# A nanobody against archaeal RNA polymerase subunit F

The target is DNA-directed RNA polymerase subunit F, from Archaea: MIEKMEAQNLAGVASLIGKAEETEKIKQLKNYIKKFIKIKEKDAENLKKDIEELDMIKIKGEHVVKIVDILPQDFSDLNKIFNDVSLDEEEANKILEVVRKYK

The starting nanobody, numbered sequentially along its chain: QVQLQESGGGLVQPGGSLRLSCAASGDTSGIRFVGWYRQAPGHQRELVAVKASDGGTIYTESVKGRFTISRDNARKMVYLQMNSLKPEDTAVYYCNAITIPVGLSGYDIATYWGQGTQVTVSS

The predicted pose of the binder on its target:
């Protein structure tokens, strides 16, 4: 899925900037965009692993998906994700500390 | 959802300078690349300068050393300083932004264009 999305995103970029003359500089821009997408894909996988490694009983699969999607920055963001269970301050800070590595 | 508005174009003599400005509004948090493109009559639009959010830049060879792209994130402004202007720099200049979603699970890339500002370099 990630490989397919990367290919679709790169084709989409070519279409969206396709009014511009295809030059070596446009090729450089495309490669630069590809770099950002690859870093983002890697960070998503690594964040998922880091959250799961916390081994917190309150964290379920749907929470991990939302954490990767939203990239929560504070307790208010976490409350939007954890609407079914209450996190104490220590639990919330453990999650936020991990997320900050991907800022 | 990003709106771009250029300003600062005009008529200038060869050797002169202009500074183009581009005000960004709307949801600007996902902008990863900002840039300037230009289009002269009878020609395709061409990349002039691009700046990535990590600080990297790309310039077309004909402007390298004469033009400088910069970005003020606090003011949501993108600039193009154009020095030592030549008649061949005459074109409509377009501001451009490329967004990549802020979260780690979104991969939809979008491109936004301004309406353009005319730069004319003539004696």
């Amino acid at each position: 899925m990630i490989e397919k999305m990367e290919a679709q995103n790169l084709a989409g970029v070519a279409s969206l900037i396709g009014k511009a003359e295809e030059t070596e500089k446009i090729k450089q821009l495309k490669n630069y965009i590809k770099k950002f997408i690859k870093i983002k894909e890697k960070d998503a996988e690594n964040l998922k692993k880091d959250i799961e490694e916390l081994d917190m009983i309150k964290i379920k699969g749907e929470h991990v998906v939302k954490i990767v999607d939203i990239l929560p920055q504070d307790f208010s963001d976490l409350n939007k994700i954890f609407n079914d269970v209450s996190l104490d301050e220590e639990e919330a800070n453990k999650i936020l500390e991990v997320v900050r590595k991907y800022k | 959802q990003v709106q771009l508005q250029e300003s600062g174009g005009g008529l200038v003599q060869p050797g002169g300078s202009l500074r183009l400005s581009c005000a960004a509004s709307g949801d600007t948090s996902g902008i990863r690349f900002v840039g300037w493109y230009r289009q002269a009559p009878g020609h395709q639009r061409e990349l002039v300068a691009v700046k990535a959010s990590d600080g990297g830049t790309i310039y077309t060879e004909s402007v390298k050393g004469r033009f400088t792209i910069s970005r003020d994130n606090a003011r949501k402004m993108v600039y193009l300083q154009m020095n030592s202007l030549k008649p061949e720099d005459t074109a409509v200049y377009y501001c451009n932004a490329i967004t990549i979603p802020v979260g780690l699970s979104g991969y939809d890339i979008a491109t936004y264009w301004g309406q353009g500002t005319q730069v004319t370099v003539s004696s």

All structures and effects here are computed, not measured by experiment.

## CDR2 and CDR1

The first mutant of the template (the best design so far) carries S to I at position 53 and G to D at position 56, both in CDR2. Predicted affinity for the target worsens sharply. In the template, binder S53 grazes target F36, and the backbone of G56 hydrogen-bonds to target Y32. The mutant cannot be placed reliably on the target. Added bulk or charge may disturb this turn, but the two edits cannot be separated.

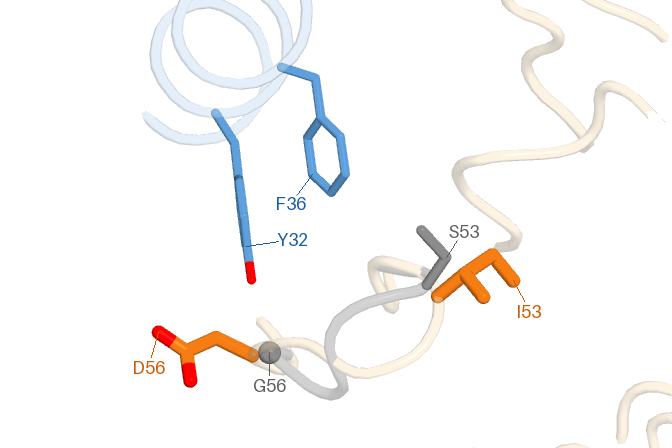
S to I at position 53 and G to D at position 56, overlaid on the template's pose near target Y32 and F36, with old side chains gray, new ones orange and target residues blue. These views use one predicted model apiece and draw its polar contacts as dashes; the description keeps to bonds found in a majority of the models.

The next mutant has S to F at position 29, in CDR1, and its predicted affinity falls. The serine has no lasting contact, whereas the ring reaches target L71, Q73 and K103. Meanwhile, binder P101 and L104 lose backbone hydrogen bonds to target K40 and V68. The cost in CDR3 may outweigh the new CDR1 contacts.

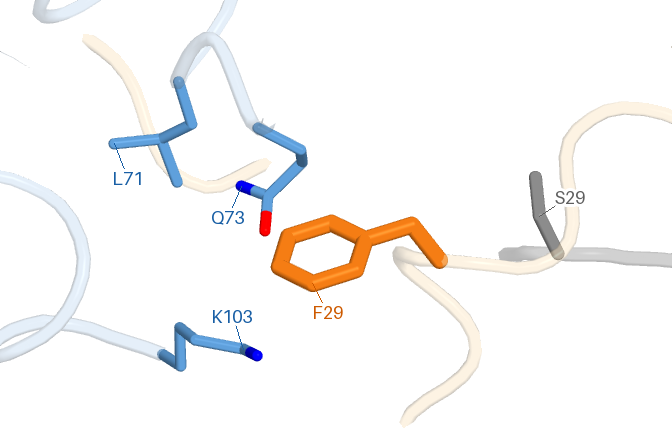
S to F at position 29, with target L71, Q73 and K103.

## CDR3 and its neighbouring loops

Consider G to F at position 30, Y to K at position 107 and T to A at position 111. Together they are predicted to help binding, and this mutant becomes the template. In CDR1, F30 gives a previously idle position a hydrophobic partner, target L71. In CDR3, A111 keeps the threonine's contact with target L16.

Binder K107 gives up the tyrosine's contacts with target M5, N9, I37, K40 and E41, and sits near the like-charged target K4. That hardly explains a gain, but the whole pose also shifts, and no single edit can take the credit.

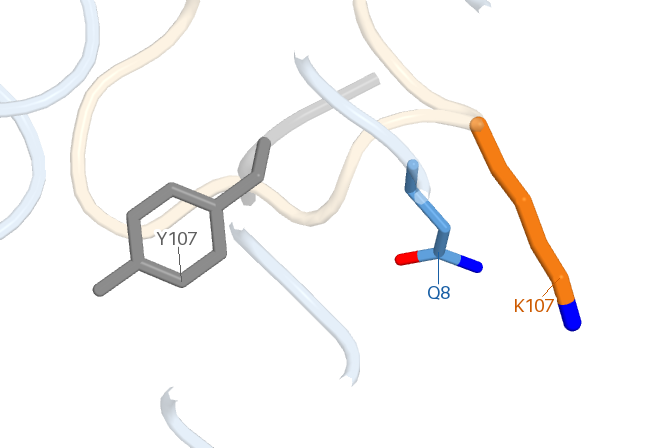
Y to K at position 107 near target Q8, with the old binder overlaid on the new pose.

Next come G to F at position 56, N to T at position 96 and G to E at position 106. Predicted affinity worsens. In CDR2, F56 extends a light touch on target Y32 into contact with Q28 and Y32. In CDR3, T96 loses a faint contact with target L16, and the formerly free position 106 meets target D69. Pairing two acids may be costly, as may the lost contacts of binder L47, D54 and I109 with target L29, F36 and L16, respectively.

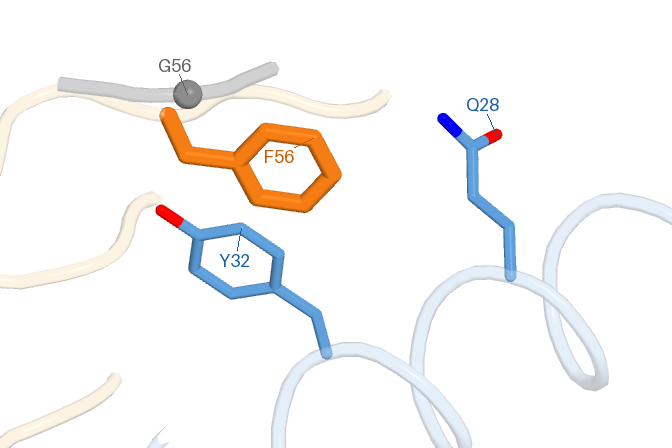
G to F at position 56, with target Q28 and Y32.

With A to G at position 110, in CDR3, predicted affinity holds steady. Both residues only brush target L16, so the methyl group seems to contribute little. The template keeps its alanine.

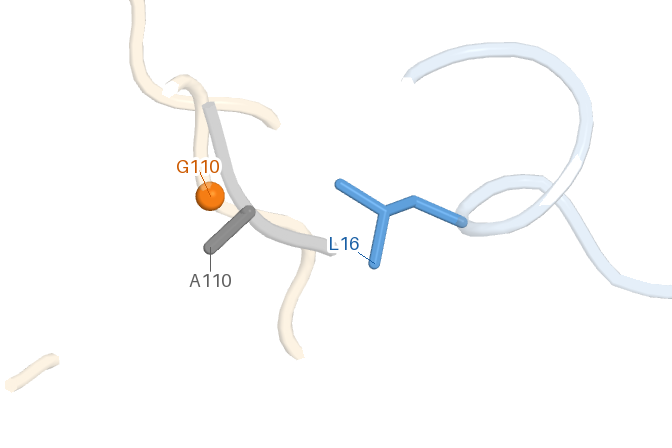
A to G at position 110, with target L16.

## CDR1 and CDR3

Take F to Q at position 33 with I to Q at position 100. The pair is predicted to hurt binding badly. In the template, CDR1's F33 nestles among target L29, Y32, I33 and F36, while CDR3's I100 lies against target I37 and K40. No dependable bound arrangement emerges for the mutant. Polar amides are probably poor substitutes on this largely hydrophobic surface, though either edit could be responsible.

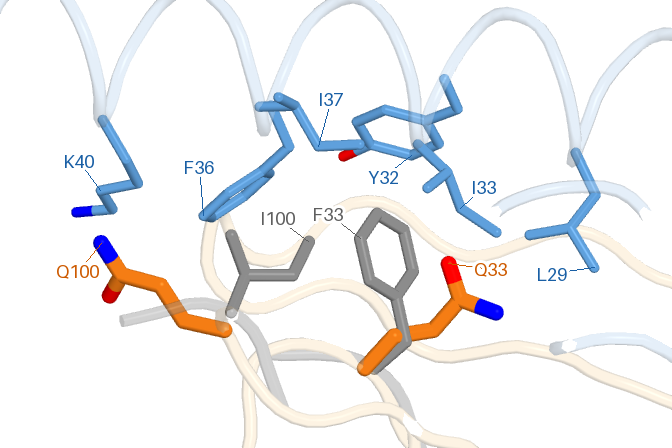
F to Q at position 33 and I to Q at position 100, overlaid on the template's pose by target L29, Y32, I33, F36, I37 and K40.

S to F at position 29 returns, now with D to T at position 108. Predicted affinity improves, and both edits enter the template. Neither old residue has a steady partner, and the new ones make only light contact: F29 with target L71, T108 with target E6. Binder L104, however, gains contacts with target A44, K48 and V65.

Removing an acid near E6 may help, as may the better seating of L104. Because F29 hurt the prediction in the starting design, its value may depend on its surroundings, or the gain may come from T108.

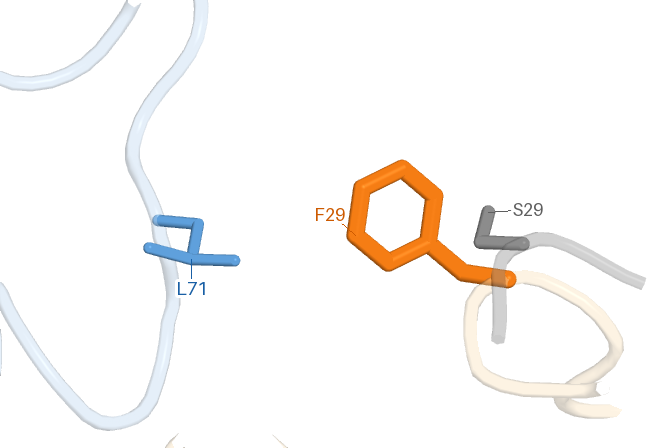
S to F at position 29, with target L71.

When the binder carries only F to S at position 33, its predicted affinity falls steeply. The ring that bridges target L29, Y32, I33 and F36 is gone, and the model finds no convincing placement. This isolates position 33 and suggests that its large hydrophobic side chain anchors the interface.

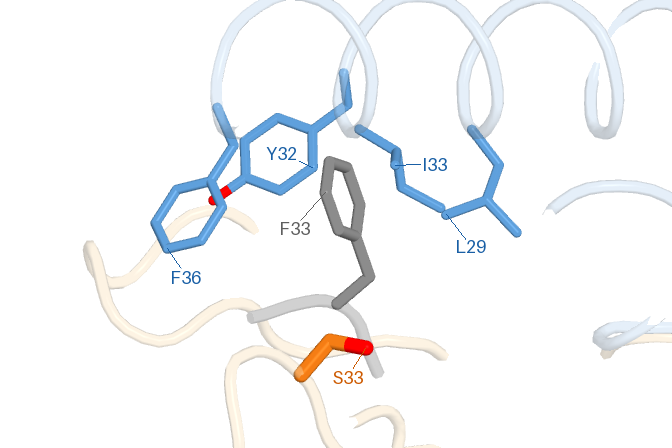
F to S at position 33, with target L29, Y32, I33 and F36.

## The middle of CDR3

Now consider L to M at position 104. It leaves predicted binding about the same, and the leucine stays. L104 rests against target A44, K48, V65 and V68, with a backbone hydrogen bond to D69. M104 merely skims target Q8, and binder S105 loses its own backbone bond to D69. The contacts do not explain why so much can be lost so cheaply.

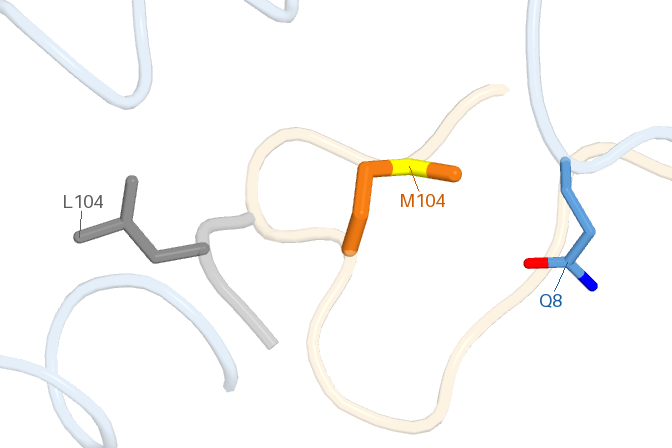
L to M at position 104 near target Q8, with the old binder overlaid on the new pose.

The next mutant has P to R at position 101. Predicted affinity improves, making it the template. The proline only grazes target K40, and the arginine has no steady partner, so the effect is probably indirect. Binder V102 trades target A44 and L71 for E41, I100 leaves target K40, and G56 regains its backbone hydrogen bond to target Y32. Removing proline's constraint may let the loop settle differently, or the positive charge may suit the target's acidic residues.

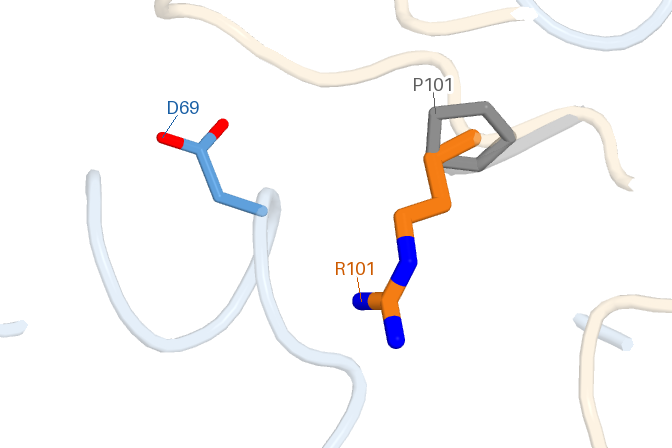
P to R at position 101, with target D69.

## CDR2 around target Y32

With G to I at position 56, predicted affinity holds steady and the template stands. Isoleucine contacts target Y32 in place of glycine's backbone hydrogen bond. Binder D54 also loses its bond to Y32 and A52 its contact, while I58 gains one. Hydrophobic contact seems roughly to repay the lost polar interactions.

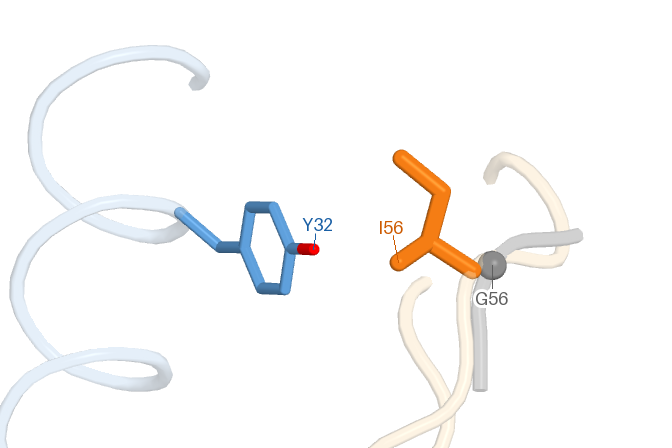
G to I at position 56, with target Y32.

Turn to G to Q at position 56. It makes no real difference to predicted binding and is not carried forward. Glutamine likewise lies against target Y32 without the backbone bond. The position evidently has room for a side chain, polar or not, though neither of these adds anything.

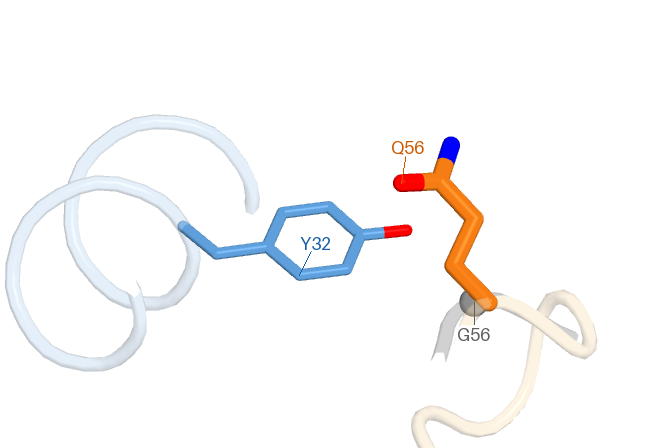
G to Q at position 56, with target Y32.

Next is D to P at position 54. Predicted affinity is maintained, and the template is unchanged. The aspartate touches and hydrogen-bonds to target Y32, whereas proline just brushes target F36. Binder G56 loses its bond to Y32 too, while I58 moves against that ring. These hydrogen bonds appear replaceable.

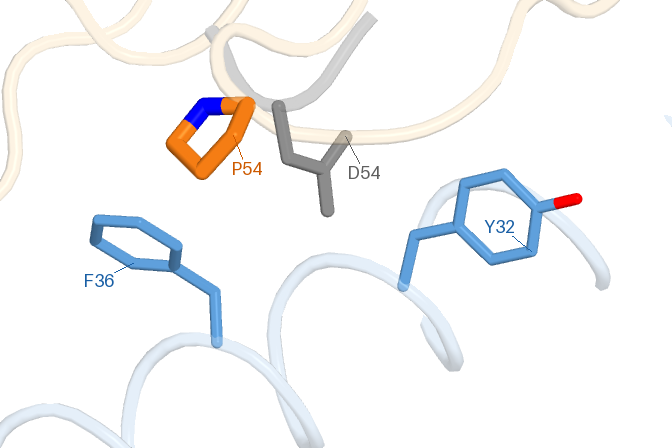
D to P at position 54, with target Y32 and F36.

## CDR1 at target L71, and the CDR3 loop

The binder next takes F to L at position 29, F to G at position 30 and L to F at position 104, and its predicted affinity falls sharply. L29 keeps target Q73 but loses L71, and G30 loses L71 as well. F104 preserves the leucine's contacts with target K48, V65, V68 and D69. Suspicion therefore falls on uncovering L71, although the edits are not isolated and binder Y37 and W113 also lose target I17.

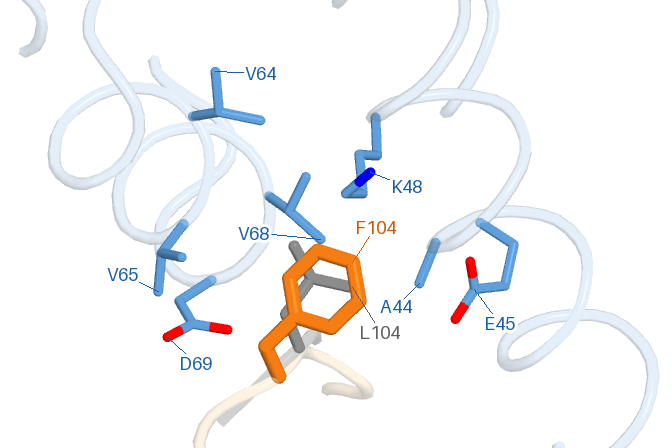
L to F at position 104, with target residues including K48, V65, V68 and D69.

Consider two reversions, F to S at position 29 and K to Y at position 107. They are predicted to hurt binding. S29 lets go of target L71 and Q73. Binder K107, which in this template forms a salt bridge with target E41, gives way to a ring that contacts target Q8, N9, L10 and I37 and hydrogen-bonds to the L10 backbone. Binder S105 also loses its bonds to target D69. The tyrosine's wider reach apparently does not cover these losses.

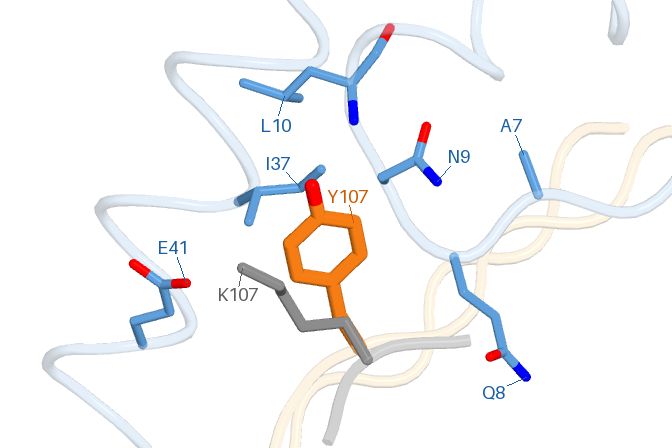
K to Y at position 107, with target residues including Q8, N9, L10, I37 and E41.

The next mutant combines F to S at position 30, A to S at position 52 and K to S at position 107. Predicted affinity worsens. In CDR2, S52 keeps alanine's contact with target Y32 and adds a hydrogen bond. But S30 loses target L71, and S107 exchanges the E41 salt bridge for glancing contacts with target M5, E6 and Q8. As with the reversions, a CDR1 ring and the salt bridge disappear together, so their shares remain unknown.

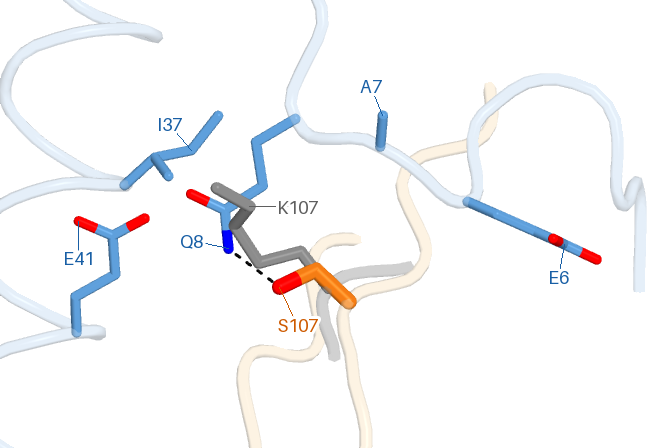
K to S at position 107, with target E6, A7, Q8, I37 and E41.

## The framework edge and the three loops

With F to W at position 33 and A to R at position 111, predicted affinity falls. W33 keeps target L29, Y32 and I33 but misses F36. Where alanine touches only target L16, R111 also reaches E3 and I17, hydrogen-bonding to the backbone at E3 and S15 through I17. However, binder framework residues Y37, Q44 and R45 lose their hold on target A20 and E21. Either larger side chain may push the partners out of register.

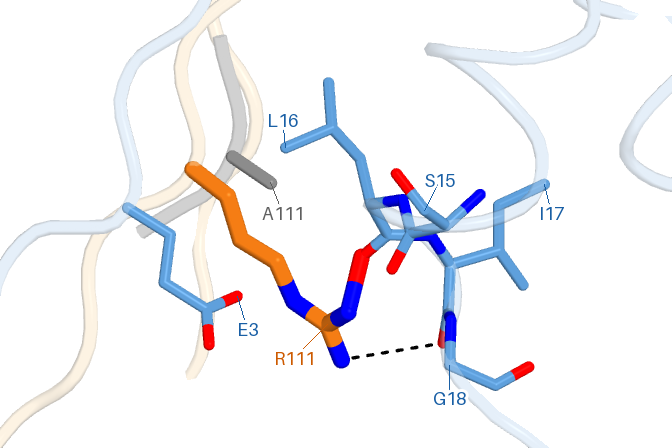
A to R at position 111, with target E3, S15, L16, I17 and G18.

Take G to R at position 56 with G to I at position 103. The combination is predicted to hurt binding. R56 trades the backbone bond to target Y32 for side-chain contact and brings a positive charge near target K35. Since the neutral I and Q are tolerated there, repulsion is plausible. In CDR3, G103 skims target A44, V68 and D69, whereas I103 presses against D69 and may displace binder S105, which loses its bonds to that acid. The salt bridge from binder E61 to target K25 also goes.

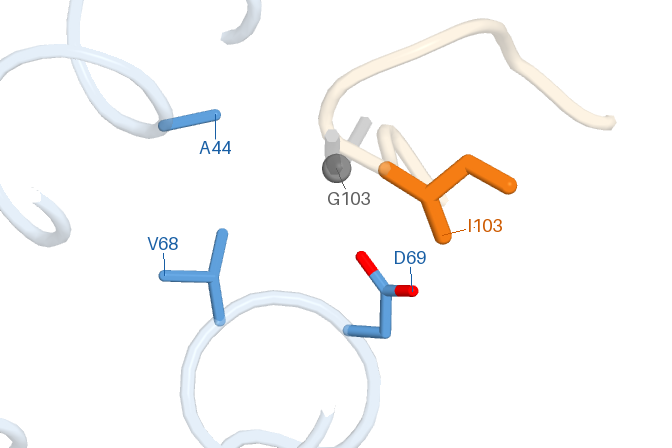
G to I at position 103, with target A44, V68 and D69.

## The assembled interface

The best design is the template established by P to R at position 101. It also carries F29, F30, K107, T108 and A111. Its interface is modelled confidently, and its predicted binding is far better than the starting design's.

Its sequence is: QVQLQESGGGLVQPGGSLRLSCAASGDTFFIRFVGWYRQAPGHQRELVAVKASDGGTIYTESVKGRFTISRDNARKMVYLQMNSLKPEDTAVYYCNAITIRVGLSGKTIAAYWGQGTQVTVSS

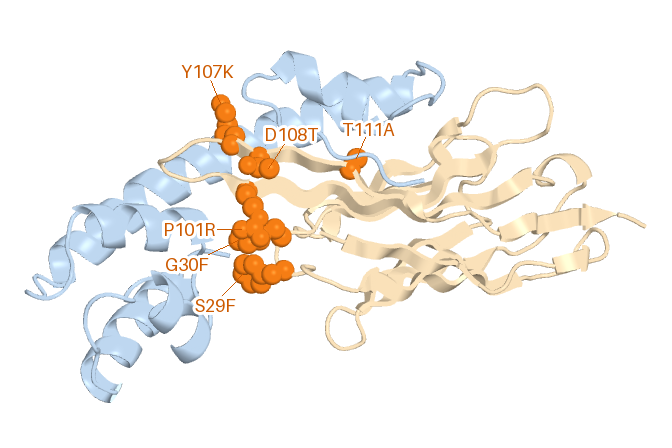
The final complex, with the target pale blue, the binder pale orange and side chains that differ from the start as orange spheres.

## What the target wants

The predictions most clearly favor phenylalanine at binder position 33, against target L29, Y32, I33 and F36. Binder L47, V50, I58, I100 and I109 extend that hydrophobic surface, while the framework meets target I17, A20, E21 and K25.

From combined edits, and so less certainly, they favor aromatic cover for target L71 from positions 29 and 30, lysine at 107 opposite target E41, neutral threonine at 108 and a small residue at 111. Arginine beats proline at 101 on its own, without a steady contact. Binder positions 54, 56, 104 and 110 each tolerate some substitution.

The predictions argue against polar residues at 33 and, more tentatively, against charge at 56, an acid at 106 and bulk at 103 or 111. Above all, they favor judging an edit by the whole interface, since new local contacts often come with losses elsewhere.